Client: What surface of the target does this minibinder cover?

Consultant: A largely hydrophobic patch of strands, proline-rich loops and helices on a bacterial protein containing an Activator of Hsp90 ATPase homologue 1/2-like C-terminal domain. Every structure and binding effect we discuss is computed, not measured.

Client: Here is the target: MDEDRTAATERTLPHPPEAVFAAFETPERLAAWWGPAGFTNEFERFDFRVGGRWVFVMQAPDGTRYPNENEFVLIEPPSRIVLRHVVPPLFTLDVQLEPVAGGTRLGWQQVFDDAGTAQALRHVVEPANEQNLDRLEAVLAAGG

And here is the starting binder: RRRKKELEEKAEEIMDDFKPVVREQYKYYKKKGGDDDDDDDDDRELARYFRQQLQFTYHILLQILKNQ

How do they meet?

Consultant: Mostly through the binder's second helix. Its Phe56 and His59 lie against target Tyr66, and its Ile60 and Ile64 against target Val124. From the first helix, Gln25 hydrogen-bonds to target Thr117. Each design puts substitutions into the best binder so far, the parent, and is compared with it.

Client: After Y49Q+Q52N+Q53S+I60V, does the binder hold the target more or less avidly?

Consultant: Much more avidly, by prediction, so this becomes the parent. In the second helix, Asn52 gains contact with target Tyr66 and a hydrogen bond to the Pro67 backbone, while Ser53 joins Gln49 against target Pro88. Val60 keeps isoleucine's partners. Shorter side chains may let the helix settle closer, though no single substitution can be credited.

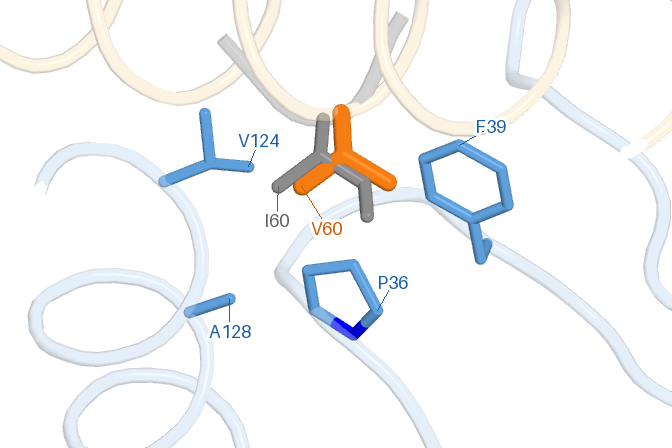
I60V beside target Pro36, Phe39 and Val124, with the old side chain gray, the new one orange and target residues blue. Here and below, any dashes link polar atoms that lie close in one sampled model; some don't hold up in repeat predictions, and the text doesn't count them.

Client: Would F50K+Q55H+F56L+Q63M be a step backward?

Consultant: Yes, predicted binding worsens sharply, and no reliable pose remains. The parent's Phe56 nestles against target Phe39, Met58 and Tyr66, and its Phe50 against target Pro88. Removing both rings plausibly costs hydrophobic packing, and methionine cannot reproduce Gln63's hydrogen bond to the target's Ala37 backbone.

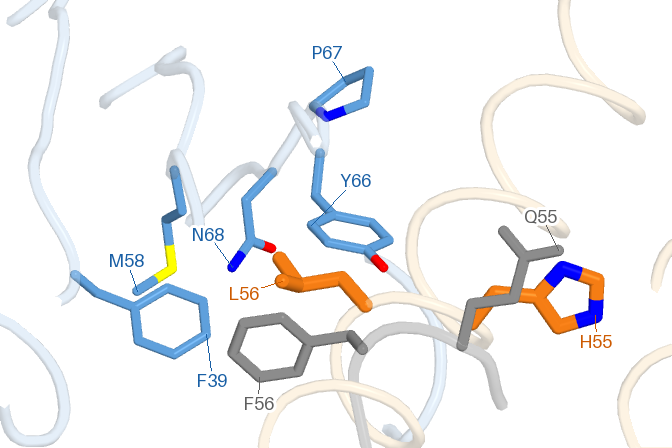
F56L and Q55H near target Phe39, Met58 and Tyr66.

Client: How does V21R+Q55E+V60L+L61F compare with the parent?

Consultant: It is expected to underperform badly, and its placement is uncertain. The parent's Val60 and Leu61 both meet target Val124, while Val21 lies on target Thr117 and Ala120. Larger side chains may crowd these spots, and Glu55 adds charge where glutamine meets target Tyr66.

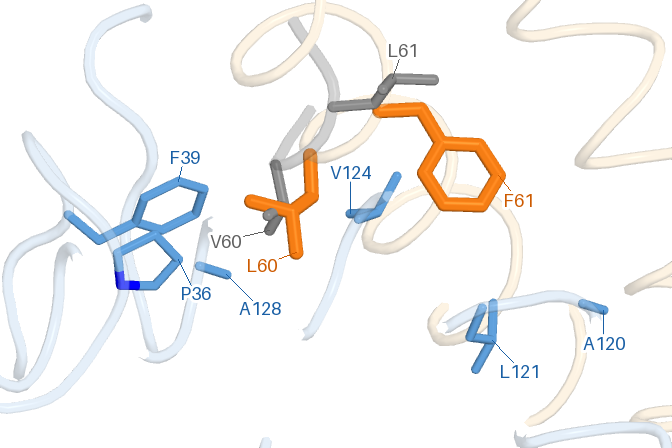
V60L and L61F near target Pro36, Phe39 and Val124.

Client: Any binding benefit from Q25N+N52V?

Consultant: None. It's a large predicted liability, with no dependable pose. The parent's Gln25 hydrogen-bonds to target Asp114, which the shorter asparagine may not reach. Valine lacks the amide that suits Asn52 to the target's Pro67 backbone. Either loss could matter.

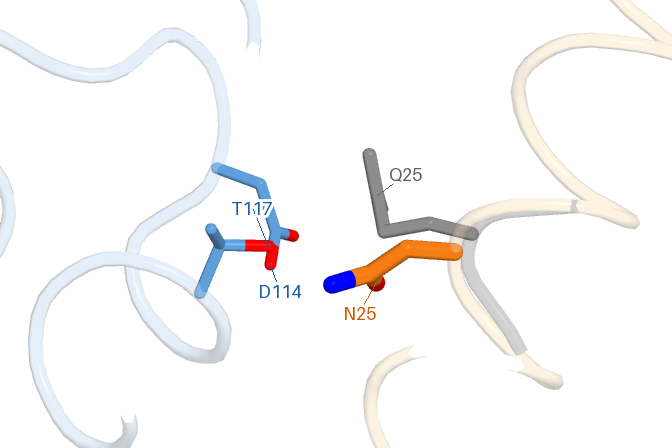
Q25N laid onto the parent's pose, near target Asp114 and Thr117.

Client: Is binding tighter or looser after N52S+L61Q+I64L+N67E?

Consultant: Far looser, the prediction suggests, and the new contacts can't be trusted. The parent's Ile64 fits against target Val124, Pro127 and Ala128, with binder Leu61 alongside. Reshaping one and making the other polar may spoil that hydrophobic fit, while Ser52 may fall short of the target's backbone.

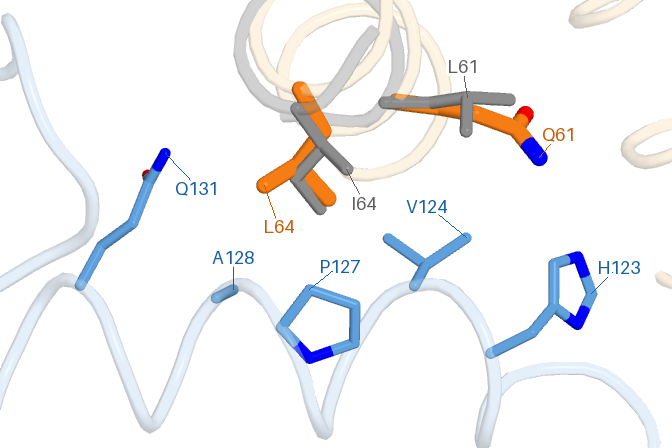
I64L and L61Q near target Val124, Pro127 and Ala128.

Client: Would Q25R+S53V+H59V+N67E set the binder back?

Consultant: Yes, computed binding falls steeply, leaving no credible pose. The parent's His59 sits among target Ala60, Asp62, Thr64 and Tyr66, hydrogen-bonding to the aspartate and tyrosine. Valine's side chain cannot do that, a plausible cost alongside replacing Gln25.

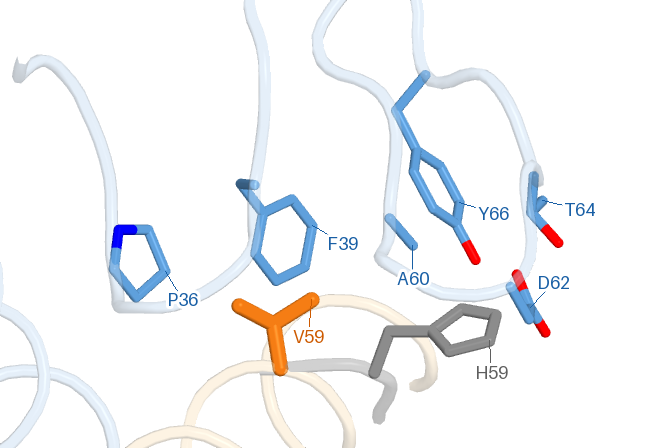
H59V laid onto the parent's pose, near target Ala60, Asp62 and Tyr66.

Client: Evaluate N52W+S53Y against the parent.

Consultant: It probably underperforms, going by the model. Trp52 rests on target Arg65 and Tyr66, and Tyr53 spreads across target Pro88, Pro89 and Leu121. However, the hydrogen bond to the target's Pro67 backbone disappears, and the extra aromatic surface apparently doesn't compensate.

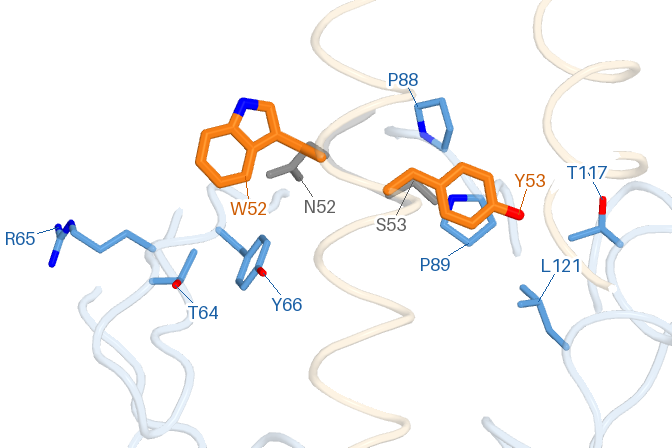
N52W and S53Y near target Arg65, Tyr66, Pro88 and Pro89.

Client: Is anything gained from H59A+I64Q?

Consultant: No, it's a heavy predicted loss. Of histidine's partners, Ala59 keeps only target Tyr66, with no hydrogen bond. Gln64 bonds to the target's Val124 backbone but gives up isoleucine's nonpolar packing, probably a poor trade. Binder Gln25 also loses target Asp114.

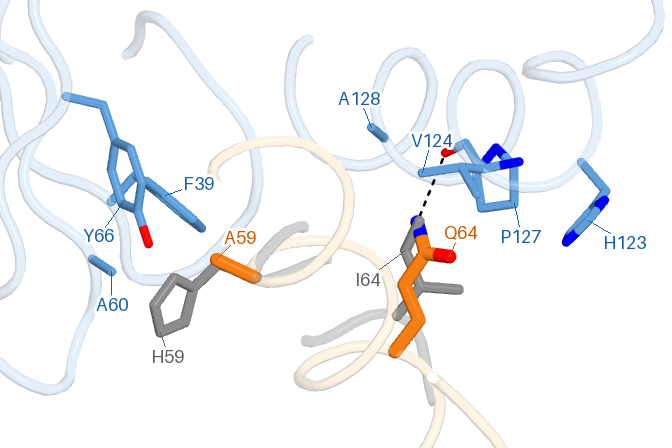
H59A and I64Q near target Tyr66, Val124 and Pro127.

Client: Does N52F+S53Y+H59L+N67Y bind more or less avidly?

Consultant: Much less avidly, as modelled. Leu59 touches the same target residues as histidine but forms no hydrogen bonds, and Phe52 loses the bond to target Pro67. Binder Gln25 switches from target Asp114 to Thr117. Although both new tyrosines add packing, filling space seems not to replace polar pairing.

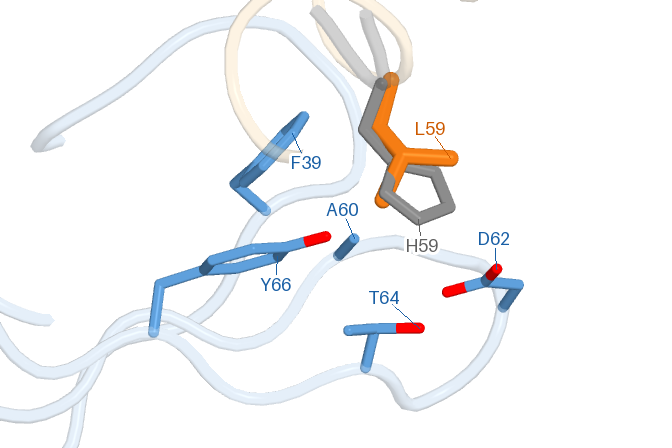
H59L near target Ala60, Asp62, Thr64 and Tyr66.

Client: Would Q25L+T57V+Q63E+I64Q be a step backward?

Consultant: Yes, a long one in predicted binding. Leu25 leaves target Asp114 for Pro88, and Val57 leaves target Val124 for Pro89. Glu63 drops the hydrogen bond to target Ala37, while Gln64 loses target Pro127 and Ala128. With contacts rearranged on both helices, the cause can't be isolated.

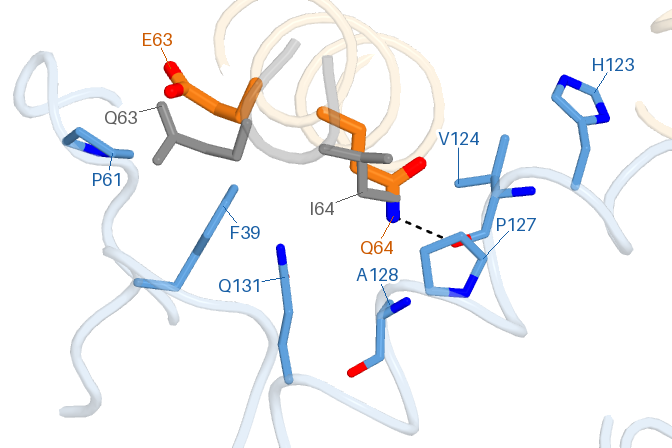
I64Q and Q63E near target Phe39, Pro61 and Val124.

Client: How does Y29Q+Q55M measure up?

Consultant: It is predicted to fall below the parent. Met55 preserves glutamine's contacts with target Tyr66, including a backbone hydrogen bond. On the first helix, Gln29 only grazes target Leu90, where tyrosine rests against it, so losing the ring is the likelier cost.

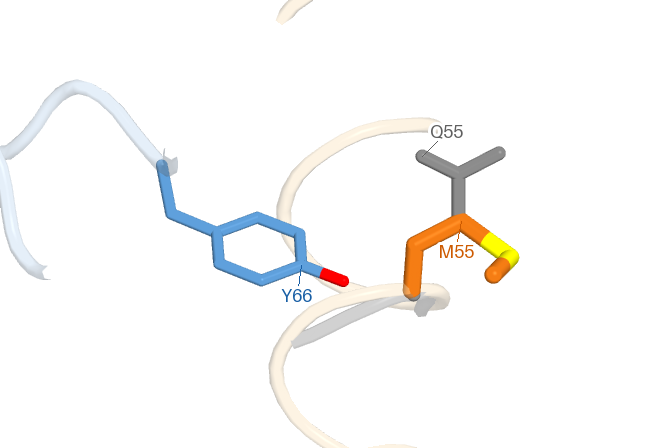
Q55M beside target Tyr66.

Client: Any binding benefit from K10E+F18Y?

Consultant: Yes, a predicted benefit, and this becomes the parent. Tyr18 keeps phenylalanine's place on target Ala120 and Leu121, and position 10 has no lasting target contact either way. Binder Ser53 gains a hydrogen bond to the target's Pro88 backbone, while binder Gln55 leaves target Tyr66. The substituted residues' own contacts don't explain the gain.

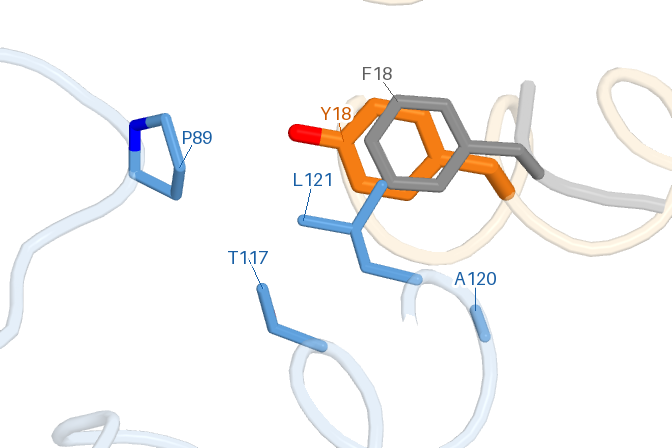
F18Y near target Ala120 and Leu121.

Client: After H59G+I64M, is the grip stronger or weaker?

Consultant: Far weaker, by computation. This parent's His59 contacts target Phe39, Ala60 and Tyr66, hydrogen-bonding to the tyrosine. Glycine leaves that site nearly empty and tends to destabilize helices. Met64 trades target Val124 for Gln131, and binder Gln25 and Gln63 lose their hydrogen bonds.

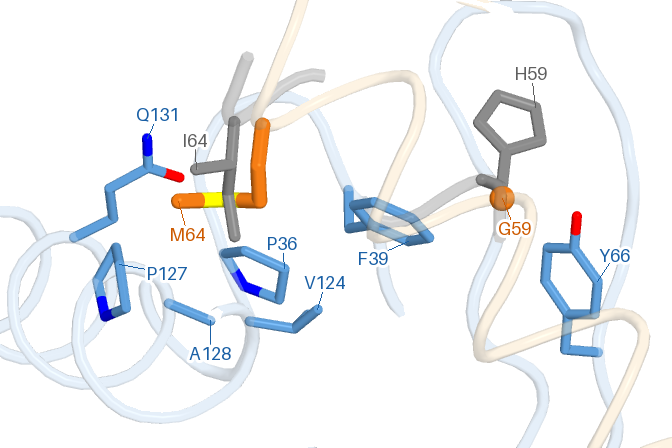
I64M and H59G near target Phe39, Tyr66, Pro127 and Gln131.

Client: Would D17Y+V21S+Q25R+I64Y lose ground?

Consultant: Yes, expected binding worsens greatly. Arg25 stays against target Asp114 but lacks glutamine's hydrogen bond, despite the complementary charge. Ser21 merely brushes valine's partners, target Gly116 and Thr117. Tyr64 keeps only target Pro127, suggesting that its ring fits isoleucine's site poorly.

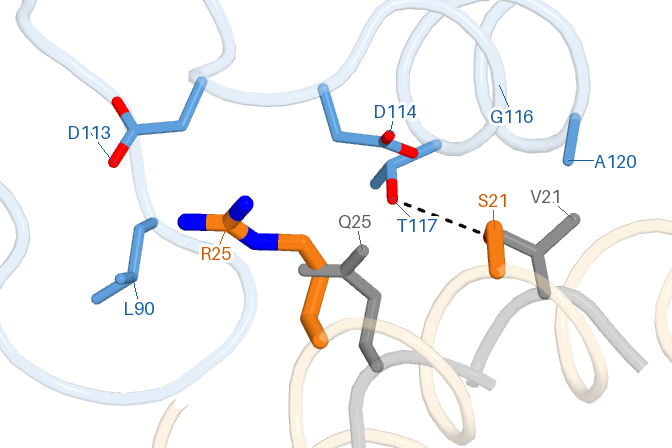
Q25R and V21S near target Asp114, Gly116 and Thr117.

Client: Weigh Q25L+H59D against the parent.

Consultant: It probably underperforms by a wide margin, and the prediction settles on no clear pose. Leucine can't supply Gln25's hydrogen bond to target Asp114. Asp59 removes the ring lying against target Tyr66 and may be repelled by the target's nearby Asp62.

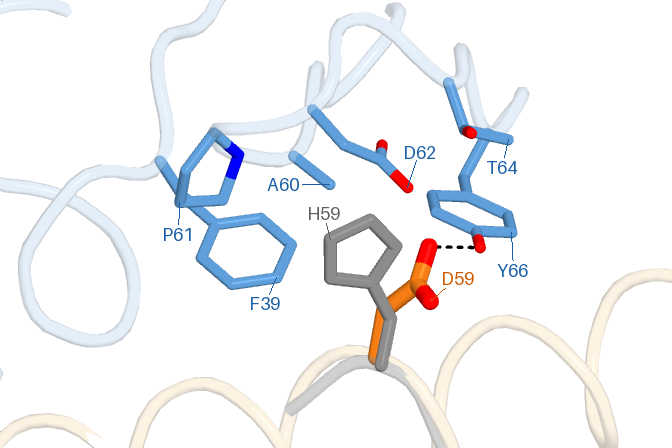
H59D near target Phe39, Asp62 and Tyr66.

Client: Does Y29H+Q49R+L61I+I64F help binding?

Consultant: No, it's a serious liability in the model. Arg49 forms a salt bridge with target Glu69 but leaves Val87 and Pro88. His29 hardly reaches target Leu90, Phe64 loses target Ala128, and binder Gln25's hydrogen bond goes too. Ile61 stays on target Val124. The new charge pair apparently can't offset the losses.

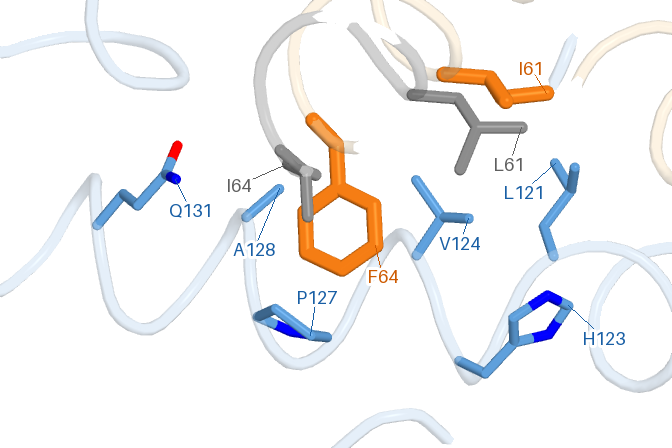
I64F and L61I near target Val124, Pro127 and Ala128.

Client: With Q25Y+L61Y+Q63M+I64F, is binding more or less avid?

Consultant: Much less avid, it seems from the prediction, and the pose shifts. Tyr25 moves from target Asp114 to Pro88 and Pro89, and Met63 loses the bond to target Ala37. Tyr61 and Phe64 find new neighbours, but binder Tyr29 and Gln49 lose target Leu90 and Pro88, respectively. The added bulk may push the helices out of place.

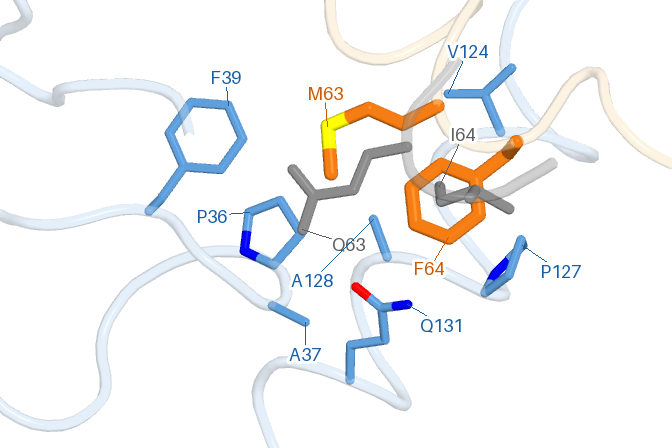
I64F and Q63M near target Pro36, Phe39 and Pro127.

Client: Would E24R+Y29F+Q63E+N67R be a step backward?

Consultant: No, a predicted step forward, and the substitutions are kept. Phe29 holds target Leu90 without tyrosine's hydroxyl. Glu63 exchanges its hydrogen bond to target Ala37 for packing against Phe39 and Pro61, while the longer Arg67 settles onto that alanine. Arg24 makes no steady contact, though removing a negative charge might help near target Asp114. The credit can't be divided.

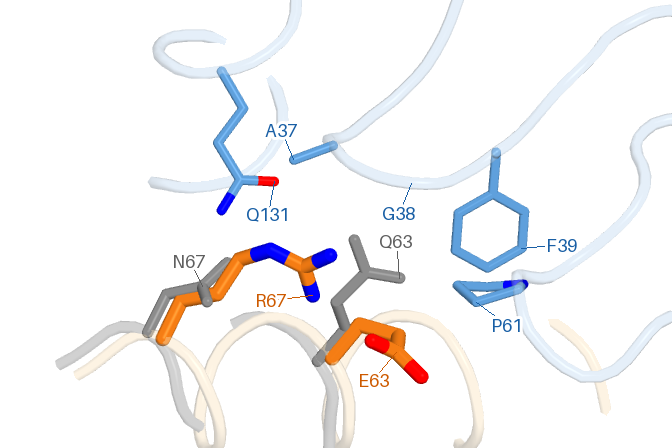
Q63E and N67R near target Ala37, Phe39 and Pro61.

Client: Which design comes out best overall?

Consultant: That one, with predicted binding far better than the start's. It carries K10E+F18Y+E24R+Y29F+Y49Q+Q52N+Q53S+I60V+Q63E+N67R and reads: RRRKKELEEEAEEIMDDYKPVVRRQYKYFKKKGGDDDDDDDDDRELARQFRNSLQFTYHVLLEILKRQ

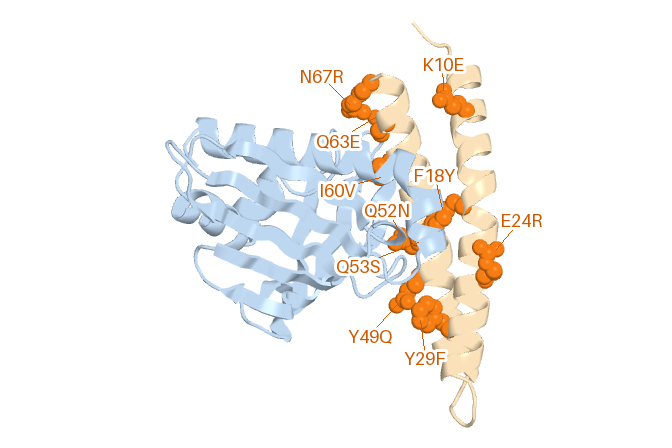
The final complex, with the target pale blue, the binder pale orange and side chains that differ from the start as orange spheres.

Client: So what does this target want from a binder?

Consultant: The predictions favor a closely fitted hydrophobic face on the second helix: aromatic Phe56 against target Phe39, Met58 and Tyr66, with aliphatic Val60, Leu61 and Ile64 around target Val124. On the first helix, they favor rings at 18 and 29 and a compact valine at 21.

They also favor well-placed hydrogen bonds: His59 to target Tyr66, Gln25 to target Asp114, and the small polar Asn52 and Ser53 to the target's backbone at Pro67 and Pro88. Position 63 can do without its hydrogen bond, at least alongside Arg67 and the accompanying substitutions.

They argue against trading those polar anchors for greasy bulk, or putting rings or polar groups at 61 and 64. Every design replacing Gln25, His59 or Ile64 fares far worse, although substitutions always come in groups, so each position's importance remains an inference.